This site on a gammaproteobacterial lipoprotein poses two chemical problems at once: its helices display a nonpolar, partly aromatic patch beside a run of acidic side chains flanked by lysines. Covering nonpolar surface releases water, but burying a charge is costly unless it finds a partner.

The target sequence is: MYKTALVMIIGILGCSKAFAATELQLQQKRVMQFCANASLPLLVAGTTYANTSDNGRPEKERLAILKNSVASSTAYKMASPGVQIAMMSVVEDIADPKELALHQKEVRRLGASYLSDSGVTWASKTVSPFTAWCNFNRLES

The binder is a nanobody, starting from: QLQLVESGGGLVQAGGSMRLSCAASRNSIFYYIGWHRQAPGKQRELVAKIYIGETTIADSVKGRFTISRDNTKNTVYLQMNSLKVEDTAVYYCAAQRFMRDFYYWGQGTQVTVSS

Folding the sequences together gives this model.
């Protein structure tokens, strides 16, 4: 904020490379914070889903519960429509039985230490494309 | 699970145009989605794929084919122009999630280019 007035003065007289780099760093920080906040409900959902028995519940019902959990988060409610769509795309990936089965096969191949962290590693692997996309596109809402 | 349904194939004369569609059963934003083709006696080859805004087009069809995606419809399109007899093949829609080795495949649609 205090550097906003200085940017306007320098902009009139010519742009400073050092001042422009400071504003880029502030934008990158806002983007990183937003993308982390938007990823958090997805990470929680993924960890919970992988660690929770379905108890005979149909896949459609488990998916609806997961969607409601994410939709209830502040991060989702404050996100732009495009980010909301992307977040729900990740929720559907979390609940995709083929994707989960492939992950579980890999966890078994890698050994028991990965089994104890399978929910966290499932969430991380499934959410990371969203987090990367969010940061790459410099999203703040 | 993610499912893919192709449409738009058929018979067309050389020099003509055709548009293929691949509808995904759910949101597929974080999937590469594209087209592979297999002519009789040949190996299946990549024709084009798209991920978000990035496209890959095989050299053999560059300048003639374009790929696009409509995320509101979860559908990917292959526009094929200046078709040649050599383009005759079964065209398969394929999806691969970013950073995964597994492919989801459609049933395939026949494209026949007659001289």
């Amino acid at each position: 904020m205090y550097k906003t007035a200085l940017v306007m003065i320098i902009g009139i007289l010519g742009c400073s490379k050092a001042f422009a780099a400071t504003e880029l760093q502030l934008q990158q920080k806002r983007v990183m914070q937003f993308c982390a906040n938007a990823s958090l409900p997805l990470l929680v959902a993924g960890t919970t889903y992988a660690n929770t028995s379905d108890n005979g519940r149909p896949e459609k019902e488990r998916l609806a519960i997961l969607k409601n959990s994410v939709a209830s988060s502040t991060a989702y409610k404050m996100a732009s429509p495009g980010v909301q769509i992307a977040m729900m795309s990740v929720v559907e990936d979390i609940a995709d039985p083929k994707e989960l089965a492939l992950h579980q096969k890999e966890v078994r191949r890698l050994g028991a230490s990965y089994l104890s962290d399978s929910g966290v590693t499932w969430a991380s692997k499934t959410v990371s494309p969203f987090t990367a996309w969010c940061n790459f596109n410099r999203l703040e809402s | 699970q993610l499912q893919l349904v192709e449409s738009g194939g058929g018979l067309v004369q050389a020099g003509g145009s055709m548009r293929l569609s691949c509808a995904a059963s759910r949101n597929s934003i974080f999937y590469y989605i594209g087209w592979h083709r297999q002519a009789p006696g040949k190996q299946r080859e990549l024709v084009a794929k798209i991920y978000i805004g990035e496209t890959t087009i095989a050299d053999s069809v560059k300048g003639r084919f374009t790929i696009s995606r409509d995320n509101t419809k979860n559908t990917v399109y292959l526009q094929m122009n200046s078709l040649k007899v050599e383009d005759t093949a079964v065209y398969y829609c394929a999806a691969q999630r970013f950073m995964r080795d597994f492919y989801y495949w459609g049933q395939g649609t026949q494209v026949t280019v007659s001289s």

Numbering runs sequentially along each chain, without an antibody scheme. All structures, and all gains or losses in binding, are computed rather than measured. Each variant is built on the best design so far, and its swaps carry forward only if it improves on that design.

## Variant 1

The swaps are Tyr31→Pro, Tyr51→Phe, Arg97→Tyr and Arg100→Gly. Originally, Tyr31 hydrogen-bonds to target Glu99, Tyr51 grazes target Pro129, and the CDR3 arginines form salt bridges with target Asp93 and Glu99, respectively. Carrying these swaps, the binder is predicted to bind far worse. No reliable pose emerges, possibly because several partners for the acids disappear together.

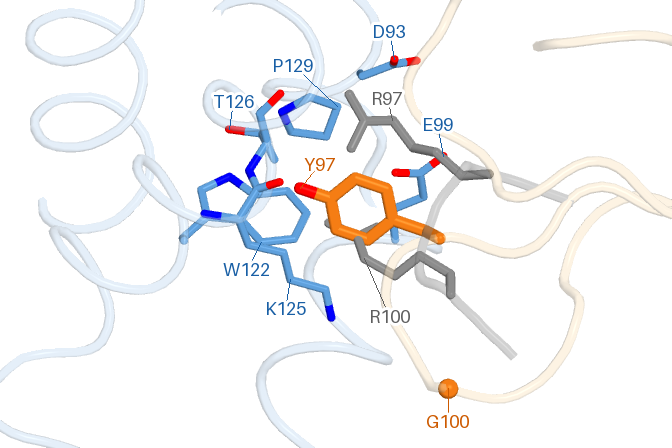
Arg97→Tyr and Arg100→Gly, with old side chains gray, new ones orange, and target residues including Asp93 and Glu99 blue. Here and below, any dashes link polar atoms that lie close in one sampled model; only those that persist from model to model count as bonds in the text.

## Variant 2

Phe30→Trp, Tyr31→Arg, Arg100→Tyr and Phe102→Arg come together. Phe30 in CDR1 nestles among target Ala86, Val90, Pro129, Phe130 and Trp133. Binder Tyr31 and Arg100 engage target Glu99, while Phe102 rests against target Lys98 and Leu102. Predicted binding under these swaps is severely impaired. The binder cannot be placed with confidence, and crowding by tryptophan is one of several possible causes.

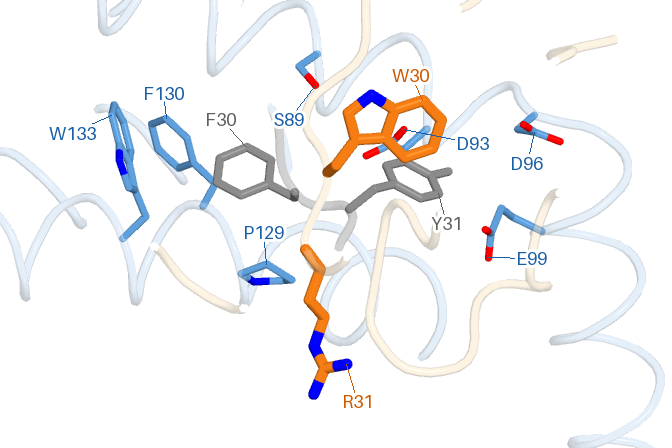
Phe30→Trp and Tyr31→Arg, overlaid on the earlier pose near target Glu99, Phe130 and Trp133.

## Variant 3

This variant combines Asn27→Leu, Ile29→Ser and Tyr104→Pro. Asn27 and Ile29 touch target Ser89, Ile29 also meets target Ile85 and Ala86, and Tyr104 hydrogen-bonds to target Glu99. The prediction here is much weaker binding. The pose is uncertain; proline may distort CDR3, and serine offers little nonpolar surface.

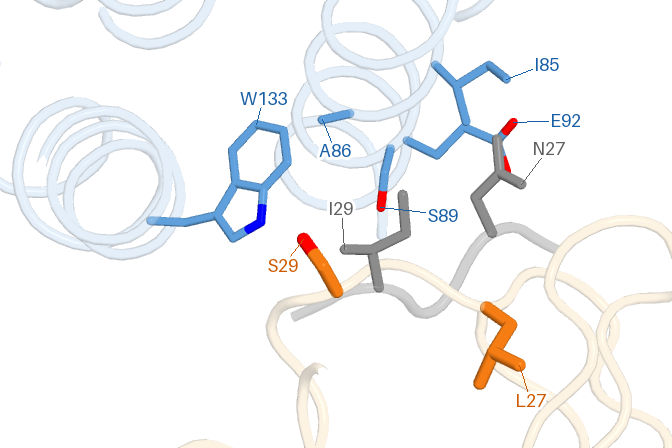
Ile29→Ser and Asn27→Leu, overlaid on the earlier pose near target Ile85, Ala86 and Ser89.

## Variant 4

Arg26→Met and Arg100→Glu replace two arginines, the first paired with target Asp93 and Asp96, the second with target Glu99. The computed effect on binding: strongly unfavorable. No dependable pose results, plausibly because the binder turns more negative opposite an acidic surface.

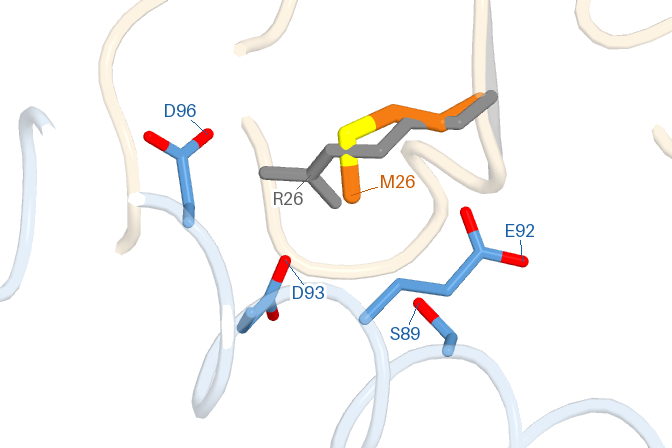
Arg26→Met, overlaid on the earlier pose near target Glu92, Asp93 and Asp96.

## Variant 5

Phe30→Lys and Tyr104→Lys replace the ring in the nonpolar patch and the ring against target Lys98. With both lysines, the binder is expected to bind far worse. Its placement is unresolved, but one new charge would likely be buried and the other near a like charge.

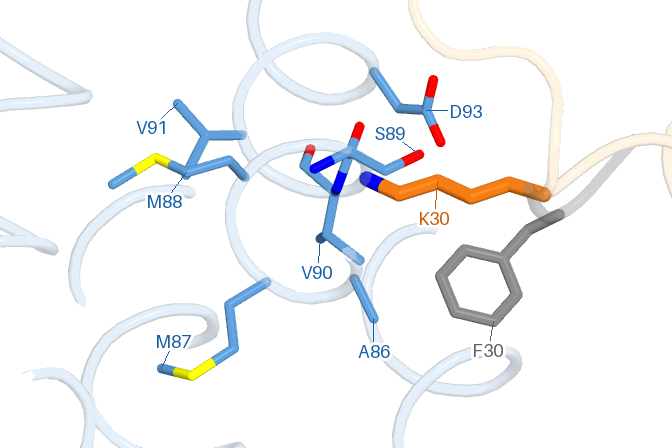
Phe30→Lys, overlaid on the earlier pose near target Ala86 and Val90.

## Variant 6

The swaps are Phe30→Val, Arg97→Lys and Tyr104→His. Phe30 fills the nonpolar patch, Arg97 links target Asp93 to the backbone of target Thr126, and Tyr104 contacts target Lys98 and Glu99. Modelled binding is greatly impaired. In a changed pose, valine reaches only target Ala86, lysine keeps target Asp93 but trades Thr126 for Ser89, and histidine makes no lasting contact. The smaller side chains seem unable to span the same surface.

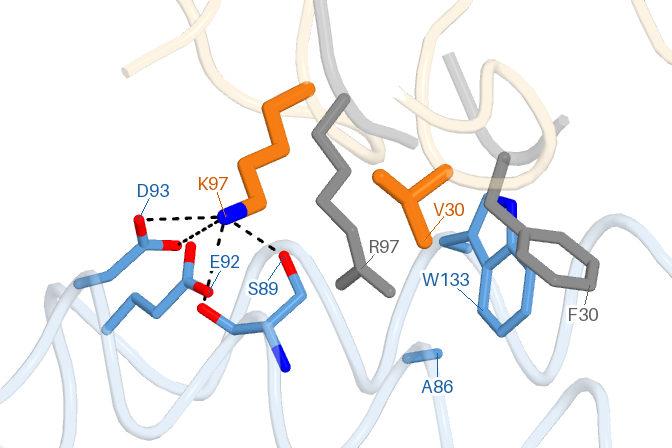
Arg97→Lys and Phe30→Val near target Ala86, Ser89 and Asp93, with the old binder overlaid on the new pose.

## Variant 7

Ile29→Val and Phe102→Leu alter residues lying against target Ile85, Ala86 and Ser89, and target Lys98 and Leu102, respectively. This variant is predicted to bind much worse. Valine exchanges target Ser89 for Trp133, leucine moves to target Glu99, and binder Tyr31 loses its hydrogen bond to that glutamate. Even conservative trimming may disturb neighboring contacts.

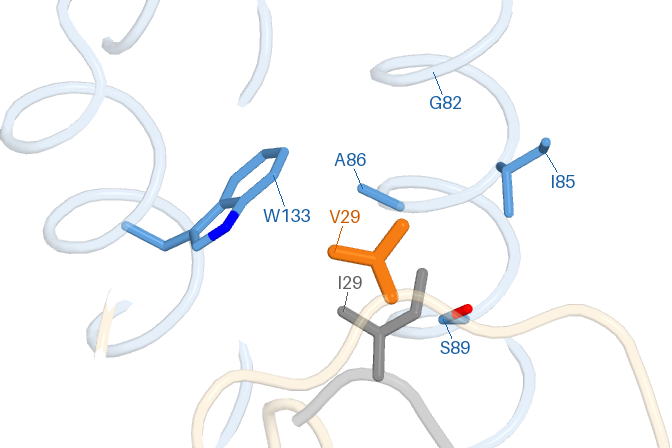
Ile29→Val beside target Ile85, Ala86, Ser89 and Trp133.

## Variant 8

Arg26→Asn, Ser28→Thr, Arg97→Lys and Arg100→Ile change the salt-bridging arginines and a serine that brushes target Ser89. The predicted effect: highly unfavorable. No trustworthy pose is found, perhaps because one lysine cannot replace the arginines' broad hydrogen bonding to the acids.

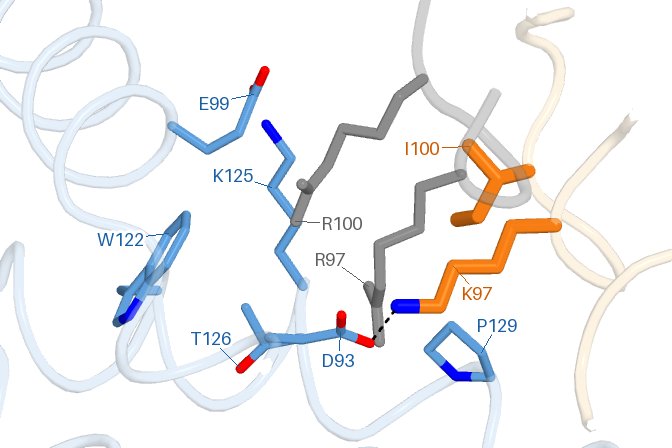
Arg97→Lys and Arg100→Ile beside target Asp93, Glu99 and Thr126.

## Variant 9

Here the swaps are Arg26→Asn, Phe30→Ile, Tyr51→Trp and Arg100→Gln. The arginines pair with target acids, Phe30 occupies the nonpolar patch, and Tyr51 skims target Pro129. So altered, the binder is predicted to bind far worse. Its position is unclear; charge pairing and nonpolar fit may both suffer.

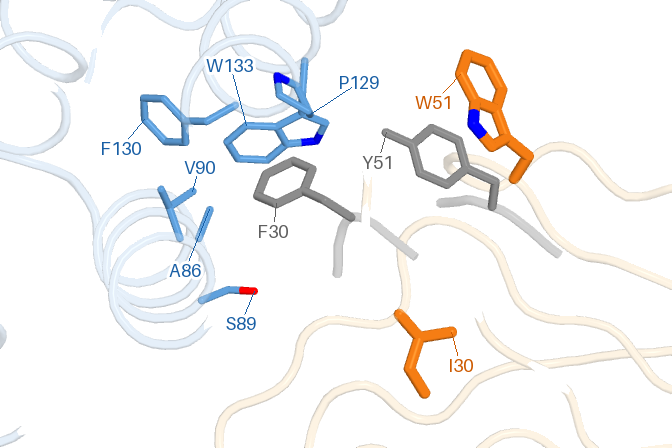
Phe30→Ile and Tyr51→Trp, overlaid on the earlier pose near target Pro129, Phe130 and Trp133.

## Variant 10

Ser28→Thr, Arg97→Tyr and Arg100→Gly replace the serine near target Ser89 and the arginines paired with target Asp93 and Glu99. Computed binding is sharply impaired. Tyr97 keeps the hydrogen bond to target Thr126's backbone, but both salt bridges vanish, suggesting that this bond cannot make up for the missing charges.

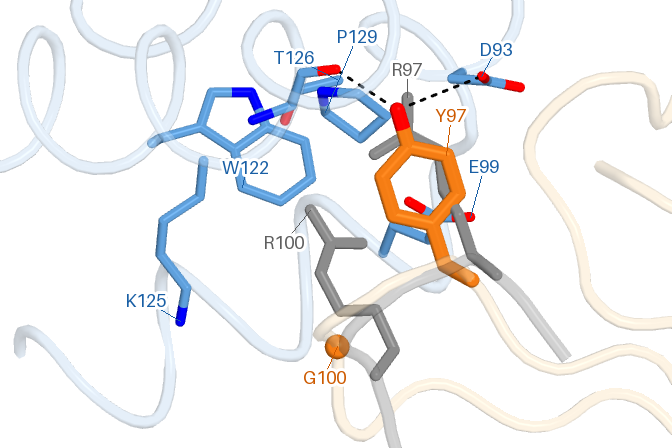
Arg97→Tyr and Arg100→Gly beside target Asp93, Glu99, Thr126 and Pro129.

## Variant 11

Ser28→Thr accompanies Ile52→Thr in CDR2. Ser28 grazes target Ser89, and Ile52 leans on target Trp133. The prediction is about the same binding, so the starting design stays. Neither threonine holds a contact. Binder Ile29 shifts onto target Trp133, and new hydrogen bonds reach target Thr126 and Asp96, which may compensate.

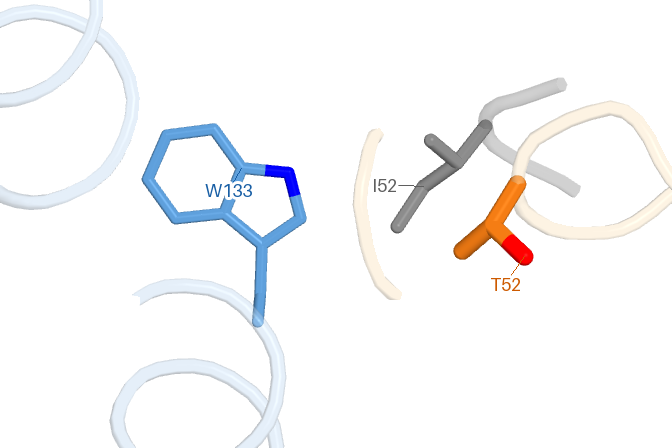
Ile52→Thr beside target Trp133.

## Variant 12

The swaps are Arg26→Lys, Ser28→Glu, Ile52→Tyr and Arg100→Ile. The arginines pair with target Asp93, Asp96 and Glu99, while Ser28 and Ile52 adjoin target Ser89 and Trp133. The modelled effect: strongly unfavorable. No convincing pose appears; adding an acid while removing a positive charge probably suits this surface poorly.

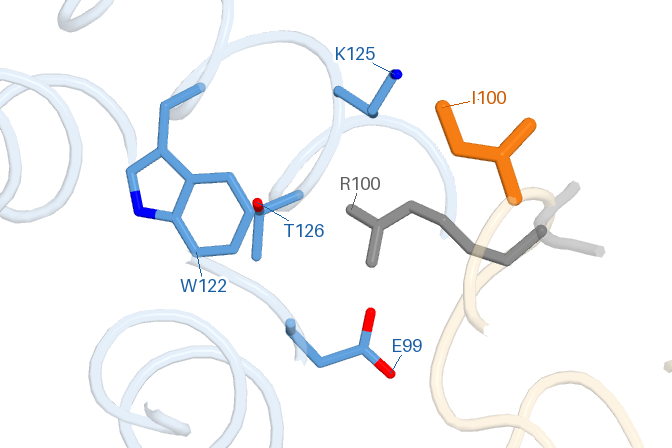
Arg100→Ile, overlaid on the earlier pose near target Glu99, Trp122 and Lys125.

## Variant 13

Asn27→Arg and Phe30→Tyr change the residue against target Ser89 and the ring in the nonpolar patch. Carrying both, the binder is expected to bind far worse. The pose is undetermined. Burying tyrosine's hydroxyl could be costly, though the bulky arginine may also be responsible.

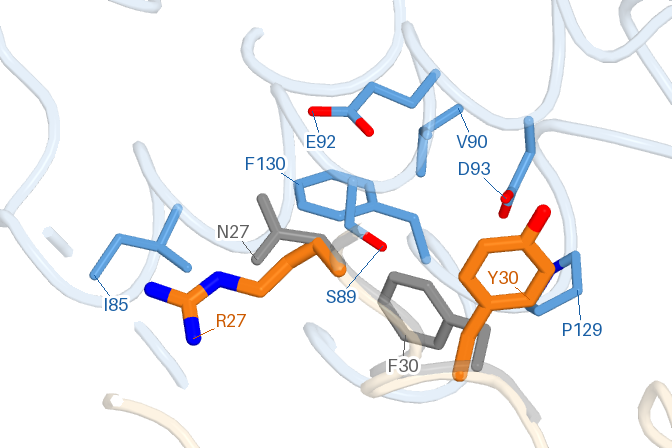
Phe30→Tyr and Asn27→Arg, overlaid on the earlier pose near target Ser89, Val90 and Phe130.

## Variant 14

Gly53→Asp in CDR2 and Gln96→Ser in CDR3 alter residues with no persistent target contact. Predicted binding is improved, and both swaps carry forward. Neither new residue engages the target, but binder Tyr103 gains a backbone hydrogen bond to target Lys98, while binder Arg100 loses its salt bridge and Phe102 its contacts. CDR3 may settle differently, though the contacts do not clearly explain the gain.

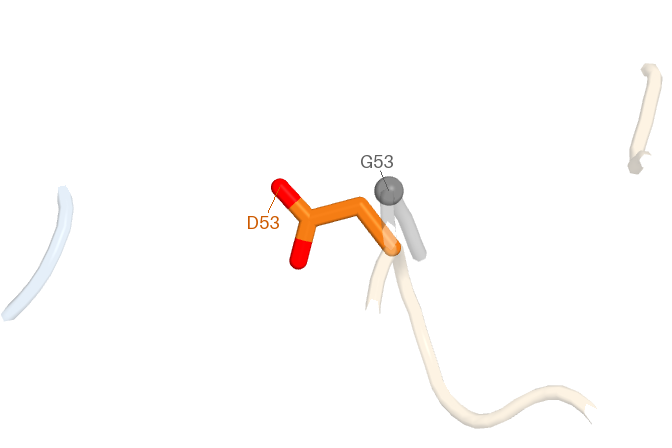
Gly53→Asp, with no target residue close enough to be drawn.

## Variant 15

Arg97→Glu and Phe98→Lys change neighbors in CDR3. Arg97 pairs with target Asp93 and touches target Glu99 and Thr126, while Phe98 just brushes target Lys125. This variant is computed to bind far worse than the best design so far. No reliable placement emerges, plausibly because each new residue faces a like charge.

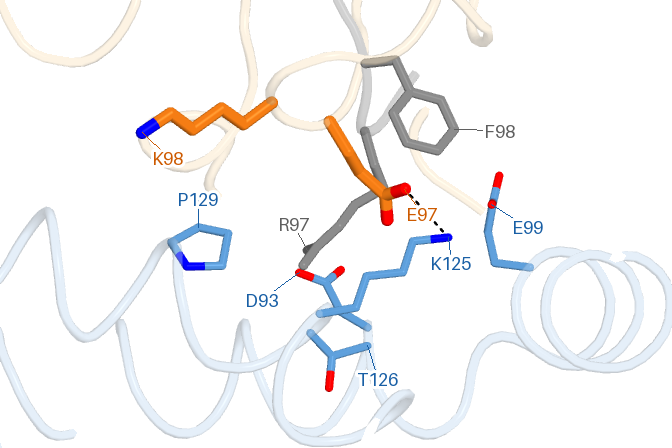
Arg97→Glu and Phe98→Lys beside target Asp93, Glu99 and Lys125.

## Variant 16

The swaps are Ser28→Thr, Glu54→Gln and Tyr103→Thr. Ser28 skims target Ser89, Glu54 has no regular partner on the target, and Tyr103 contacts target Lys98, Glu99 and Leu102. The predicted effect: favorable, so all three are kept. Thr103 still hydrogen-bonds to target Glu99, which gains a backbone hydrogen bond with binder Arg97 and contact with binder Phe98. A smaller residue may let CDR3 sit closer, and losing an acid may ease repulsion, but neither effect is isolated.

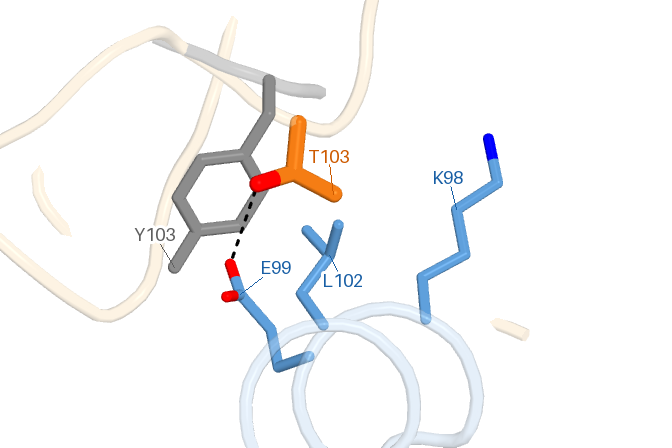
Tyr103→Thr beside target Lys98, Glu99 and Leu102.

## Variant 17

Ile52→Phe and Phe102→Tyr change one residue touching target Trp133 and one now without a lasting contact. With these swaps, the binder is predicted to bind worse. Phe52 still meets target Trp133 and Tyr102 stays unengaged. Binder Phe98 loses contact with target Thr126, which may contribute, but the cause is unclear.

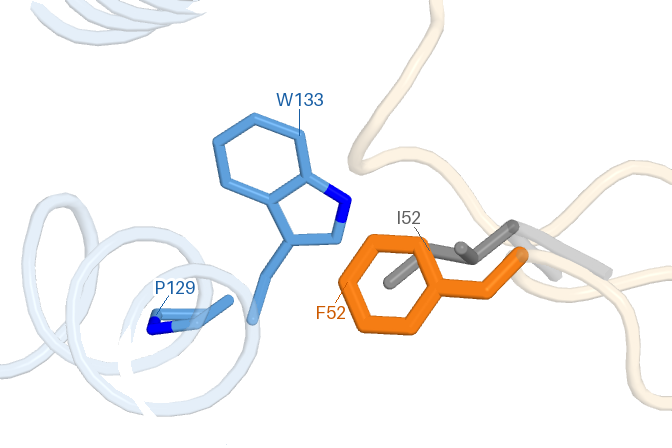
Ile52→Phe beside target Pro129 and Trp133.

## Variant 18

Ile33→Lys, Ile52→Phe, Arg100→Gly and Asp101→Ser come together. Ile52 touches target Trp133, Arg100 now sits unpaired near target Lys125, and the other two make no sustained contact. Modelled binding is improved, and all four swaps are kept. Of the new residues, only Phe52 holds a contact, again with target Trp133. Removing Arg100 may relieve repulsion now that its salt bridge is gone, but no single swap can take the credit.

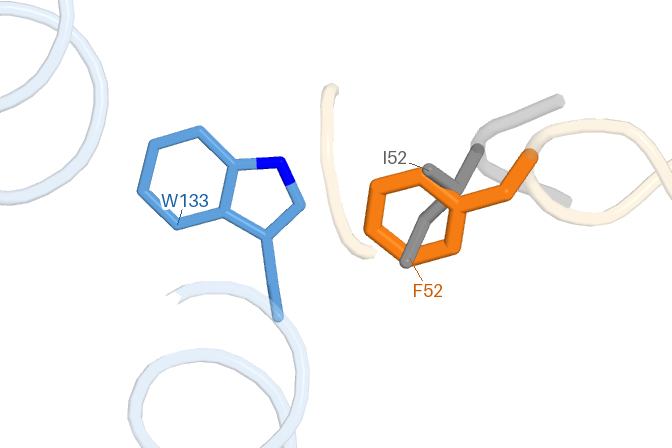
Ile52→Phe beside target Trp133.

## What the predictions favor

Variant 18 is the overall best, predicted to bind far better than the start. It carries Ser28→Thr, Ile33→Lys, Ile52→Phe, Gly53→Asp, Glu54→Gln, Gln96→Ser, Arg100→Gly, Asp101→Ser and Tyr103→Thr.

Its sequence is: QLQLVESGGGLVQAGGSMRLSCAASRNTIFYYKGWHRQAPGKQRELVAKIYFDQTTIADSVKGRFTISRDNTKNTVYLQMNSLKVEDTAVYYCAASRFMGSFTYWGQGTQVTVSS

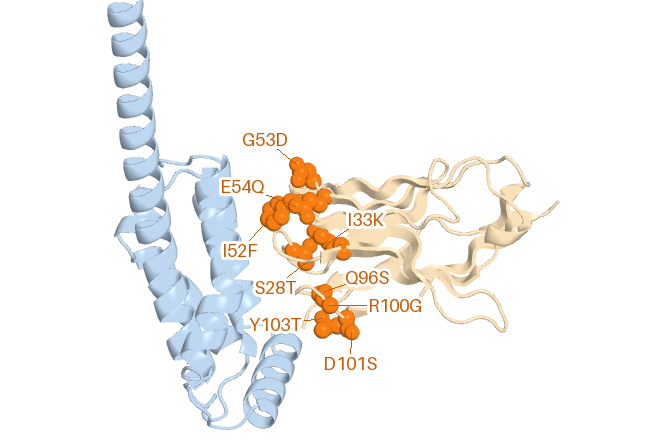
The final complex, with the target pale blue, the binder pale orange, and side chains that differ from the start as orange spheres.

The final interface is confidently modelled, though every variant combines swaps, so lessons about single positions remain inferences. For the nonpolar patch, the predictions favor phenylalanine at binder position 30, with Phe52 alongside on target Trp133. For the acids, they favor binder Arg26 against target Asp93 and Asp96, and binder Arg97 linking target Asp93 to the backbone of target Thr126. Binder Tyr31, Thr103 and Tyr104 supply hydrogen bonds around target Asp96, Lys98 and Glu99, while binder Phe98 lays its ring against target Trp122, Lys125 and Thr126.

Binder positions 28 and 52 allow some variety, and Arg100 appears dispensable once it no longer pairs with an acid. The predictions argue against replacing Arg26, Arg97 or Tyr104, setting like charges face to face, or making position 30 smaller, bulkier or more polar.